Interviewer: The target is a HEPN domain-containing protein: MESALRNALNKYEKKDTLFEKLMENQENEAEPLIQECLSLLCEKNMNRGQDHTPESMLTLSKLFIKIADFRLACEMVWCSASMAVQEFITTRKLKVRLYSHNGKRDFVRALSREIGNQFAVFEACHASFYTNSHNARAVNAAFEEANDFVQQLRAYHLTDEKKKELENDNFNY

The starting minibinder is: MTEEEKRERLRELVRKLTPELFDLAERMYSQHMADSDDDASRERARRFFEYMFESIIQLEREAVREP

Computed backbone of the complex, before any changes:
Amino acid sequence: MESALRNALNKYEKKDTLFEKLMENQENEAEPLIQECLSLLCEKNMNRGQDHTPESMLTLSKLFIKIADFRLACEMVWCSASMAVQEFITTRKLKVRLYSHNGKRDFVRALSREIGNQFAVFEACHASFYTNSHNARAVNAAFEEANDFVQQLRAYHLTDEKKKELENDNFNY
Amino acid sequence: MTEEEKRERLRELVRKLTPELFDLAERMYSQHMADSDDDASRERARRFFEYMFESIIQLEREAVREP
């Protein structure tokens, strides 16, 4: 444990901790979600060390919603969508590299207007990590939209023509 | 089941979860830093991830705490 980590531990011996929030929601909500998340990670670990999936991120988002941590819940929604975009590129063997938020935005807009419009919802979640601007209703709506987005990318039929167009564009902003 | 028994059951689950939360937080931090365009944005990301890492550290401390 590095010294900066040790110093943080000494600084935060306080009551209102994440553990206590989990205890308040333990019975029917937090424990099943933790178990589900761990189960999803284990499957990916057997897959050559891939630890996280869009599904594991969304399960964590649901956990954070249940304990009213909407800042972290929003960020998990963004992470799931961002990972789903990378998954799309990887599984279809596209010769495209996305280094930035802007590159991801332009890429999904190139897939379709509808997918691009969905992505804007997750961009707002990414901003909300800093602004804490989502309430429970807004985060739950974004969570459901992210589930749909993941499935829509997986079901997207990529033609050879579209693949060439995407690979010829520059998304390296 | 007693409150302490419930607490110990949660500690067992959290012990398994915290290594994955640390890994996730590190990946998120790298992405937020990569997405930051200027020093103010990077400093904002640093402050928020310090908060996140500290939260996970506190979670880990409770998870390894003896009853």

Designer: All structures and binding effects here are computed estimates that experiments would have to confirm.

Interviewer: If the binder carried R27→E and Q31→A, would its predicted binding get stronger?

Designer: No, it is predicted to weaken, so the starting design remains our reference. Binder position 27 still touches target H52, but now puts a negative charge beside target D51, which probably repels it. Binder position 31 loses only a glancing contact, and the pose shifts.

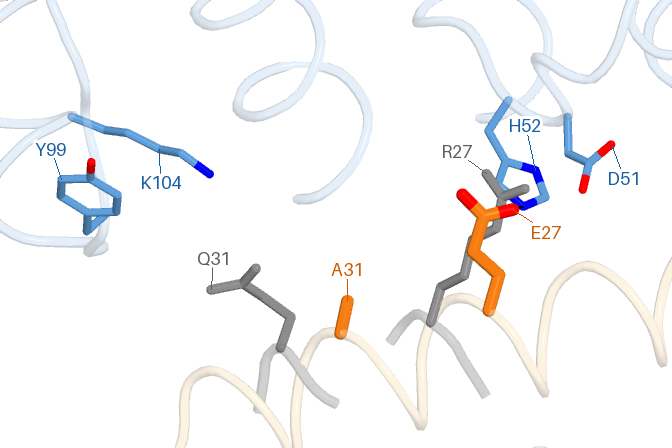
R27→E and Q31→A with target D51, H52 and K104; old side chains are gray, new ones orange and target residues blue. Here and below, any dashes link polar atoms that lie close in one sampled model; some don't hold up in repeat predictions, and the text doesn't count them.

Interviewer: Is the L24→F, D37→S variant expected to bind more tightly than the reference?

Designer: Yes, tighter binding is predicted, and it becomes the reference. In the binder's first helix, L24 touches target M57 and M76; in a shifted pose, phenylalanine also reaches target L41, H52 and L60. The ring plausibly fills this largely hydrophobic patch better. Binder loop position 37 makes no lasting contact, though neither mutation is tested alone.

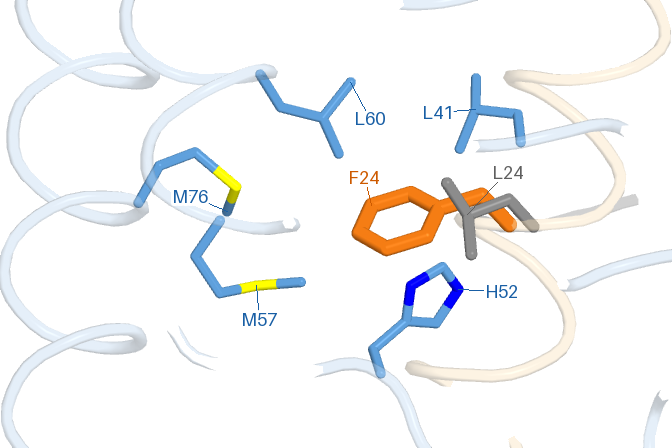
L24→F with target L41, H52, M57, L60 and M76, the old binder overlaid on the new pose.

Interviewer: Is L10→Y with E20→V predicted to bind less or more avidly?

Designer: Far less avidly, by the prediction. Binder L10 nestles among target F19, L22, M23, A30 and I34. Tyrosine loses L22 and I34, perhaps being too bulky. At binder position 20, valine gives up the hydrogen bonds to target N45. Either change could contribute.

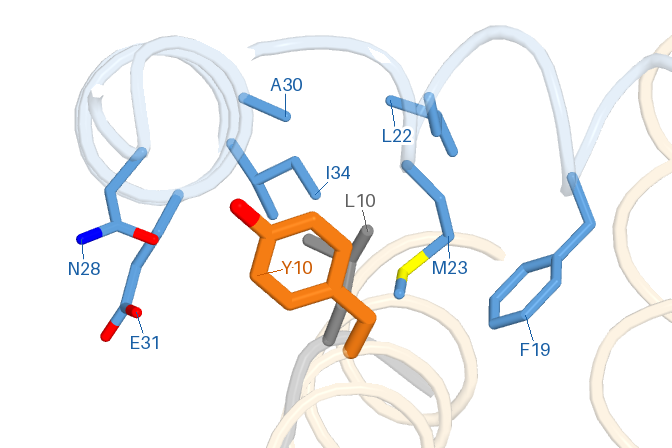
L10→Y with target F19, L22, M23, A30 and I34.

Interviewer: Would K6→R and S55→T strengthen the modelled binding?

Designer: Yes, modelled binding gets stronger, and both join the reference. Binder K6 only grazes target M23, whereas arginine's branched, charged tip hydrogen-bonds to the backbone of target M23 and N25 and forms a salt bridge with E31. In the binder's second helix, T55 keeps serine's hydrogen bond to target D69 and adds contact with target L72, presumably through its extra methyl group.

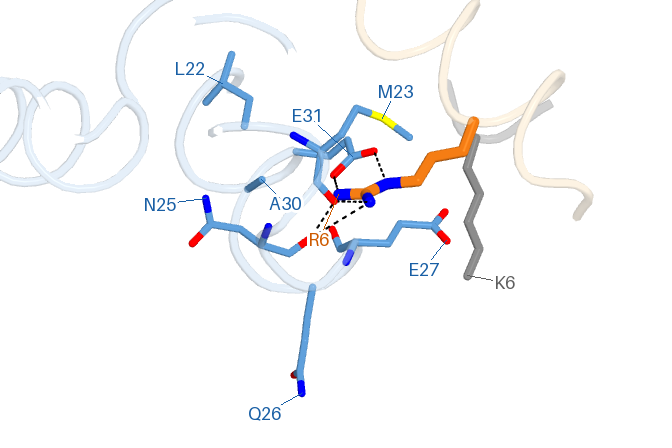
K6→R with target M23, N25, E27 and E31.

Interviewer: Does R44→Q with E62→D give tighter computed binding?

Designer: No, computed binding is essentially unchanged, so the reference stays. Binder position 44 rests against target Y130 either way. The shorter binder D62 sits near the like-charged target D16, but retains backbone hydrogen bonds to target L18 and F19, which may suffice.

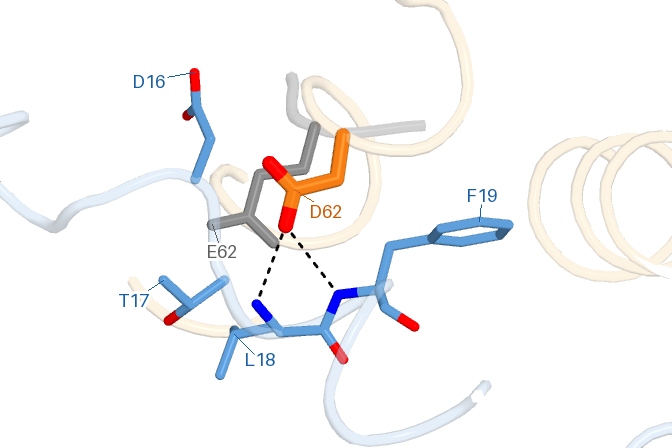
E62→D with target D16, T17, L18 and F19.

Interviewer: Should we expect E20→L with S36→P to bind less or more avidly?

Designer: Less avidly, according to the prediction. Binder L20 lies against target L38 and L41 but loses the hydrogen bonds to N45, and binder R6 loses contacts too. Binder loop position 36 has no steady contact, although proline could restrict the loop's shape. The cause remains unresolved.

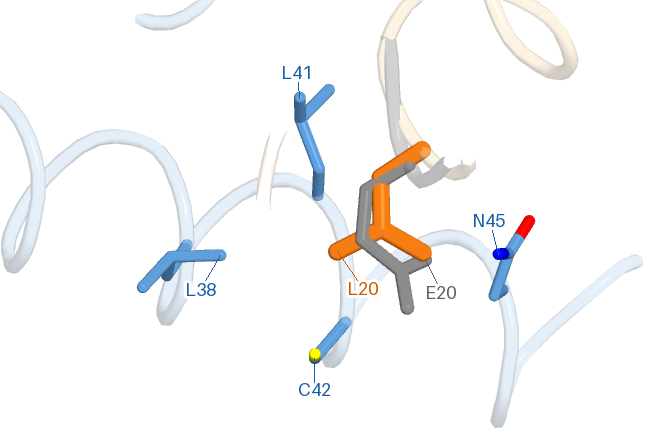
E20→L with target L38, L41, C42 and N45.

Interviewer: If the binder carried L10→V and S41→T, would predicted binding strengthen?

Designer: No, it is expected to stay about the same. Binder V10 trades target L22 for A30 while keeping F19 and M23, so a smaller aliphatic side chain seems tolerable. Binder position 41 makes no lasting contact. Neither mutation is kept.

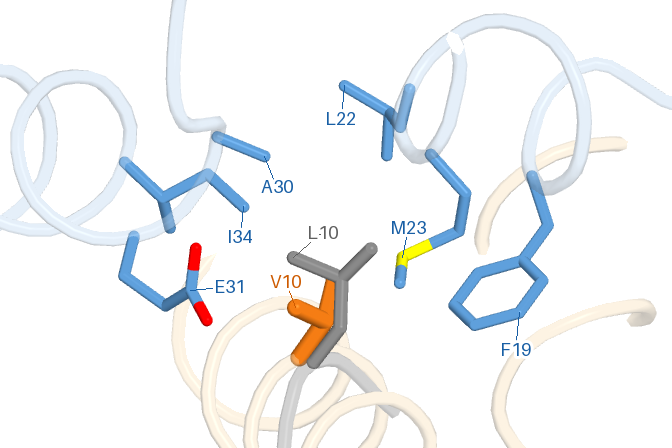
L10→V with target F19, L22, M23 and A30.

Interviewer: Is the E20→L, D23→N variant modelled as binding more tightly?

Designer: No, modelled binding is essentially unchanged, and the reference stands. Binder L20 again loses the bonds to target N45, and binder N23 exchanges a salt bridge with target R48 for contact with M46. New contacts, such as binder L21 with target L60, may compensate. So leucine at position 20 is not always costly.

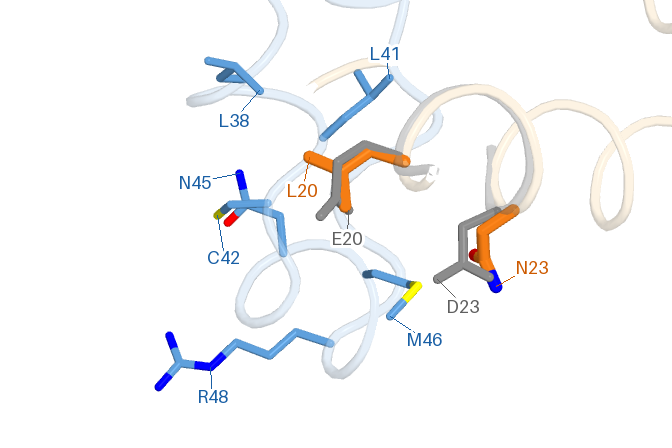
E20→L and D23→N with target L38, L41, N45, M46 and R48.

Interviewer: Is A40→S with E62→D predicted to bind less or more avidly?

Designer: About equally in the prediction, so neither is kept. Binder position 40 has no steady target partner. Binder D62 still hydrogen-bonds to the backbone of target F19, again suggesting that either acid can serve.

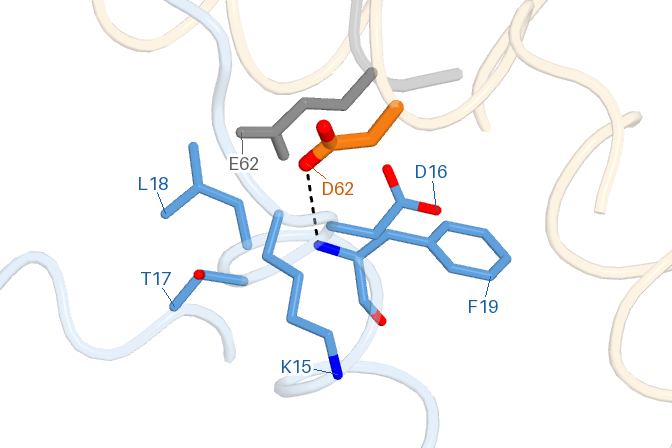
E62→D with target D16, T17, L18 and F19.

Interviewer: Would R44→E and L59→V make computed binding stronger?

Designer: No, computed binding weakens greatly. Binder L59 leans on target L18, a contact the shorter valine loses. Binder E44 stays against target Y130 and gains a hydrogen bond to it, yet the pose shifts and binder R6 loses its bonds to the target backbone. Lost packing and the charge reversal may both matter.

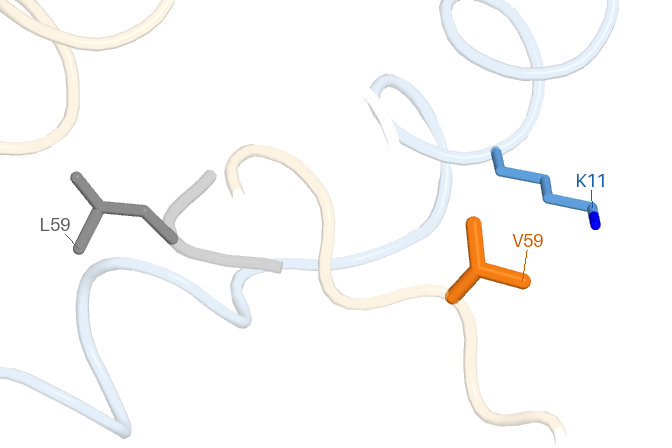
L59→V with target K11, the old binder overlaid on the new pose.

Interviewer: Is the L10→Y, L21→R variant expected to bind more tightly?

Designer: No, predicted binding is far weaker, and the binder cannot be placed reliably. In the reference, binder L21 sits against target L41 and L63, a greasy setting likely to disfavor a charge. Tyrosine may also crowd binder L10's place beside target F19 and L22.

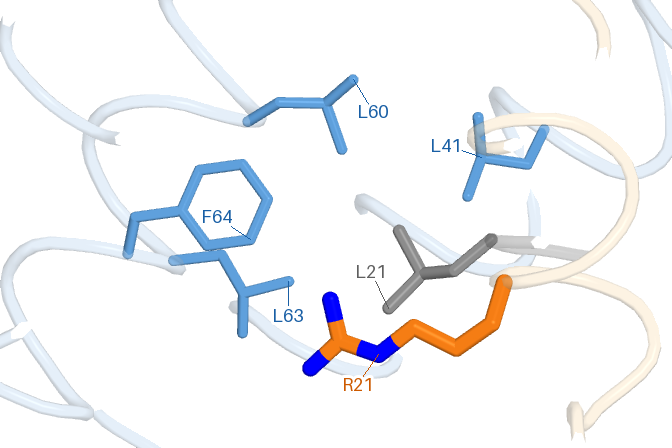
L21→R with target L41, L60, L63 and F64, overlaid on the reference pose.

Interviewer: Is L21→P with L59→I modelled as binding less or more avidly?

Designer: Far less avidly in the model, with no dependable arrangement of the complex. Proline probably disrupts the binder's first helix where it meets target L41 and L63. Whether binder I59 could preserve leucine's contact with target L18 is unknown.

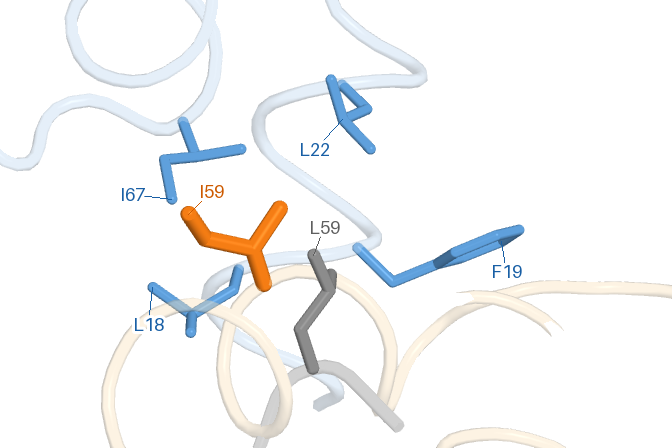
L59→I with target L18, F19, L22 and I67, overlaid on the reference pose.

Interviewer: With R65→A and E66→N, would predicted binding get stronger?

Designer: No, the prediction stays about the same, and the reference holds. Both lie in the binder's tail. Alanine drops arginine's contact with target E13, and binder position 66 has no steady contact either way, suggesting these side chains contribute little.

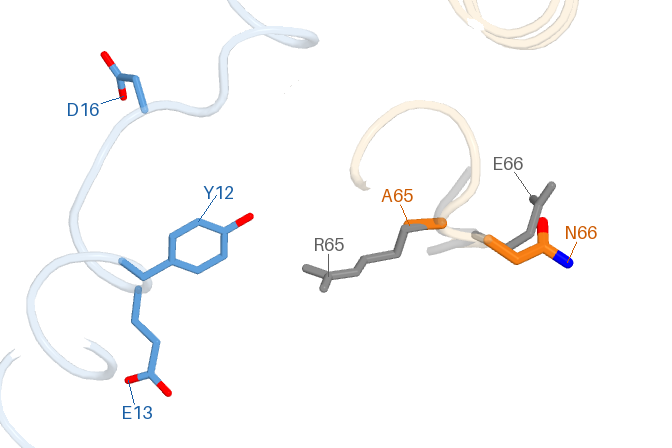
R65→A and E66→N with target Y12, E13 and D16.

Interviewer: Does R9→Q with L21→R give tighter modelled binding?

Designer: No, modelled binding is far weaker, and the new contacts are too uncertain to read. Binder R9 only brushes target E27 in the reference, so the likelier cause is again a charged arginine facing target L41 and L63.

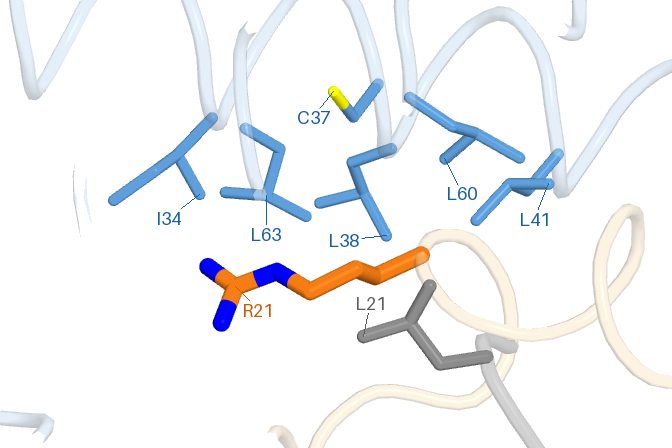
L21→R with target L38, L41, L60 and L63, overlaid on the reference pose.

Interviewer: Should we expect L17→W with E62→M to bind less or more avidly?

Designer: Far less avidly, as computed, and no trustworthy pose emerges. Binder L17 fits among target I34, C37, L38 and L63, where tryptophan may be too large. Methionine lacks the carboxylate that suits binder E62 to hydrogen bonding with the backbone of target T17, L18 and F19.

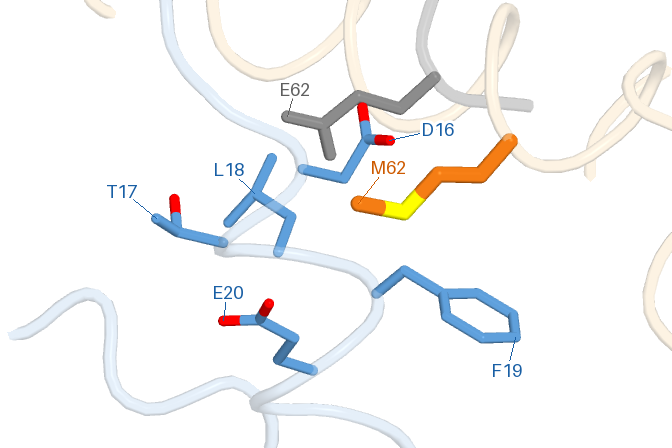
E62→M with target D16, T17, L18 and F19.

Interviewer: If the binder carried R6→N and L59→A, would predicted binding strengthen?

Designer: No, it is predicted to weaken sharply. Binder N6 loses arginine's contacts, including those with target M23, N25 and E31, probably for lack of reach. Binder A59 still touches target L18 in a shifted pose but offers less hydrophobic surface, so both mutations may contribute.

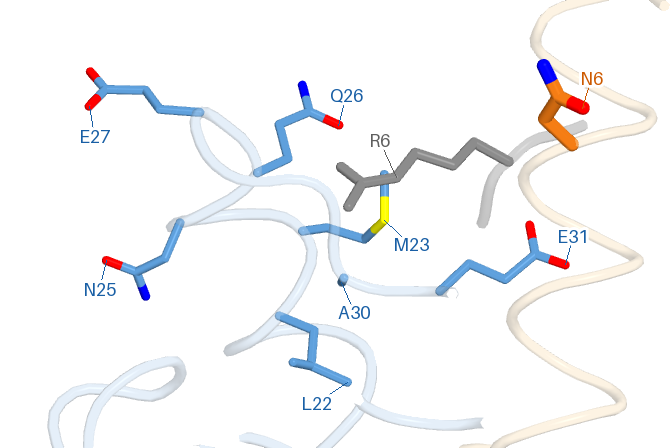
R6→N with target M23, N25, E27 and E31.

Interviewer: Which design comes out best overall?

Designer: The reference carrying K6→R, L24→F, D37→S and S55→T, predicted to bind far better than the start, with a confidently modelled interface: MTEEERRERLRELVRKLTPELFDFAERMYSQHMADSSDDASRERARRFFEYMFETIIQLEREAVREP

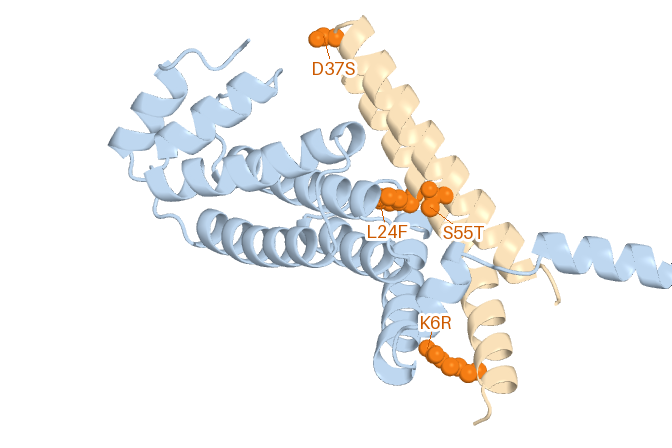
The whole complex, with the target pale blue, the binder pale orange and side chains differing from the start as orange spheres.

Interviewer: What does this target want from a binder?

Designer: The predictions favor a hydrophobic face on the binder's first helix: leucine or valine at 10 against target F19 and M23, leucines at 17 and 21 by target L38, L41 and L63, and phenylalanine at 24 reaching target M57 and L60. On the second helix, binder F48, Y51, M52 and T55 gather around target L72, while binder L59 covers target L18.

They also favor polar anchors: arginine at binder position 6 for target E31 and the nearby backbone, a hydroxyl at 55 for target D69, and an acid at 62 for the backbone around target F19.

They argue against arginine or proline at binder position 21, large aromatics at 10 or 17, shorter side chains at 6 or 59, and an acid at 27 near target D51. Every step pairs two mutations, so these preferences for single positions remain inferences.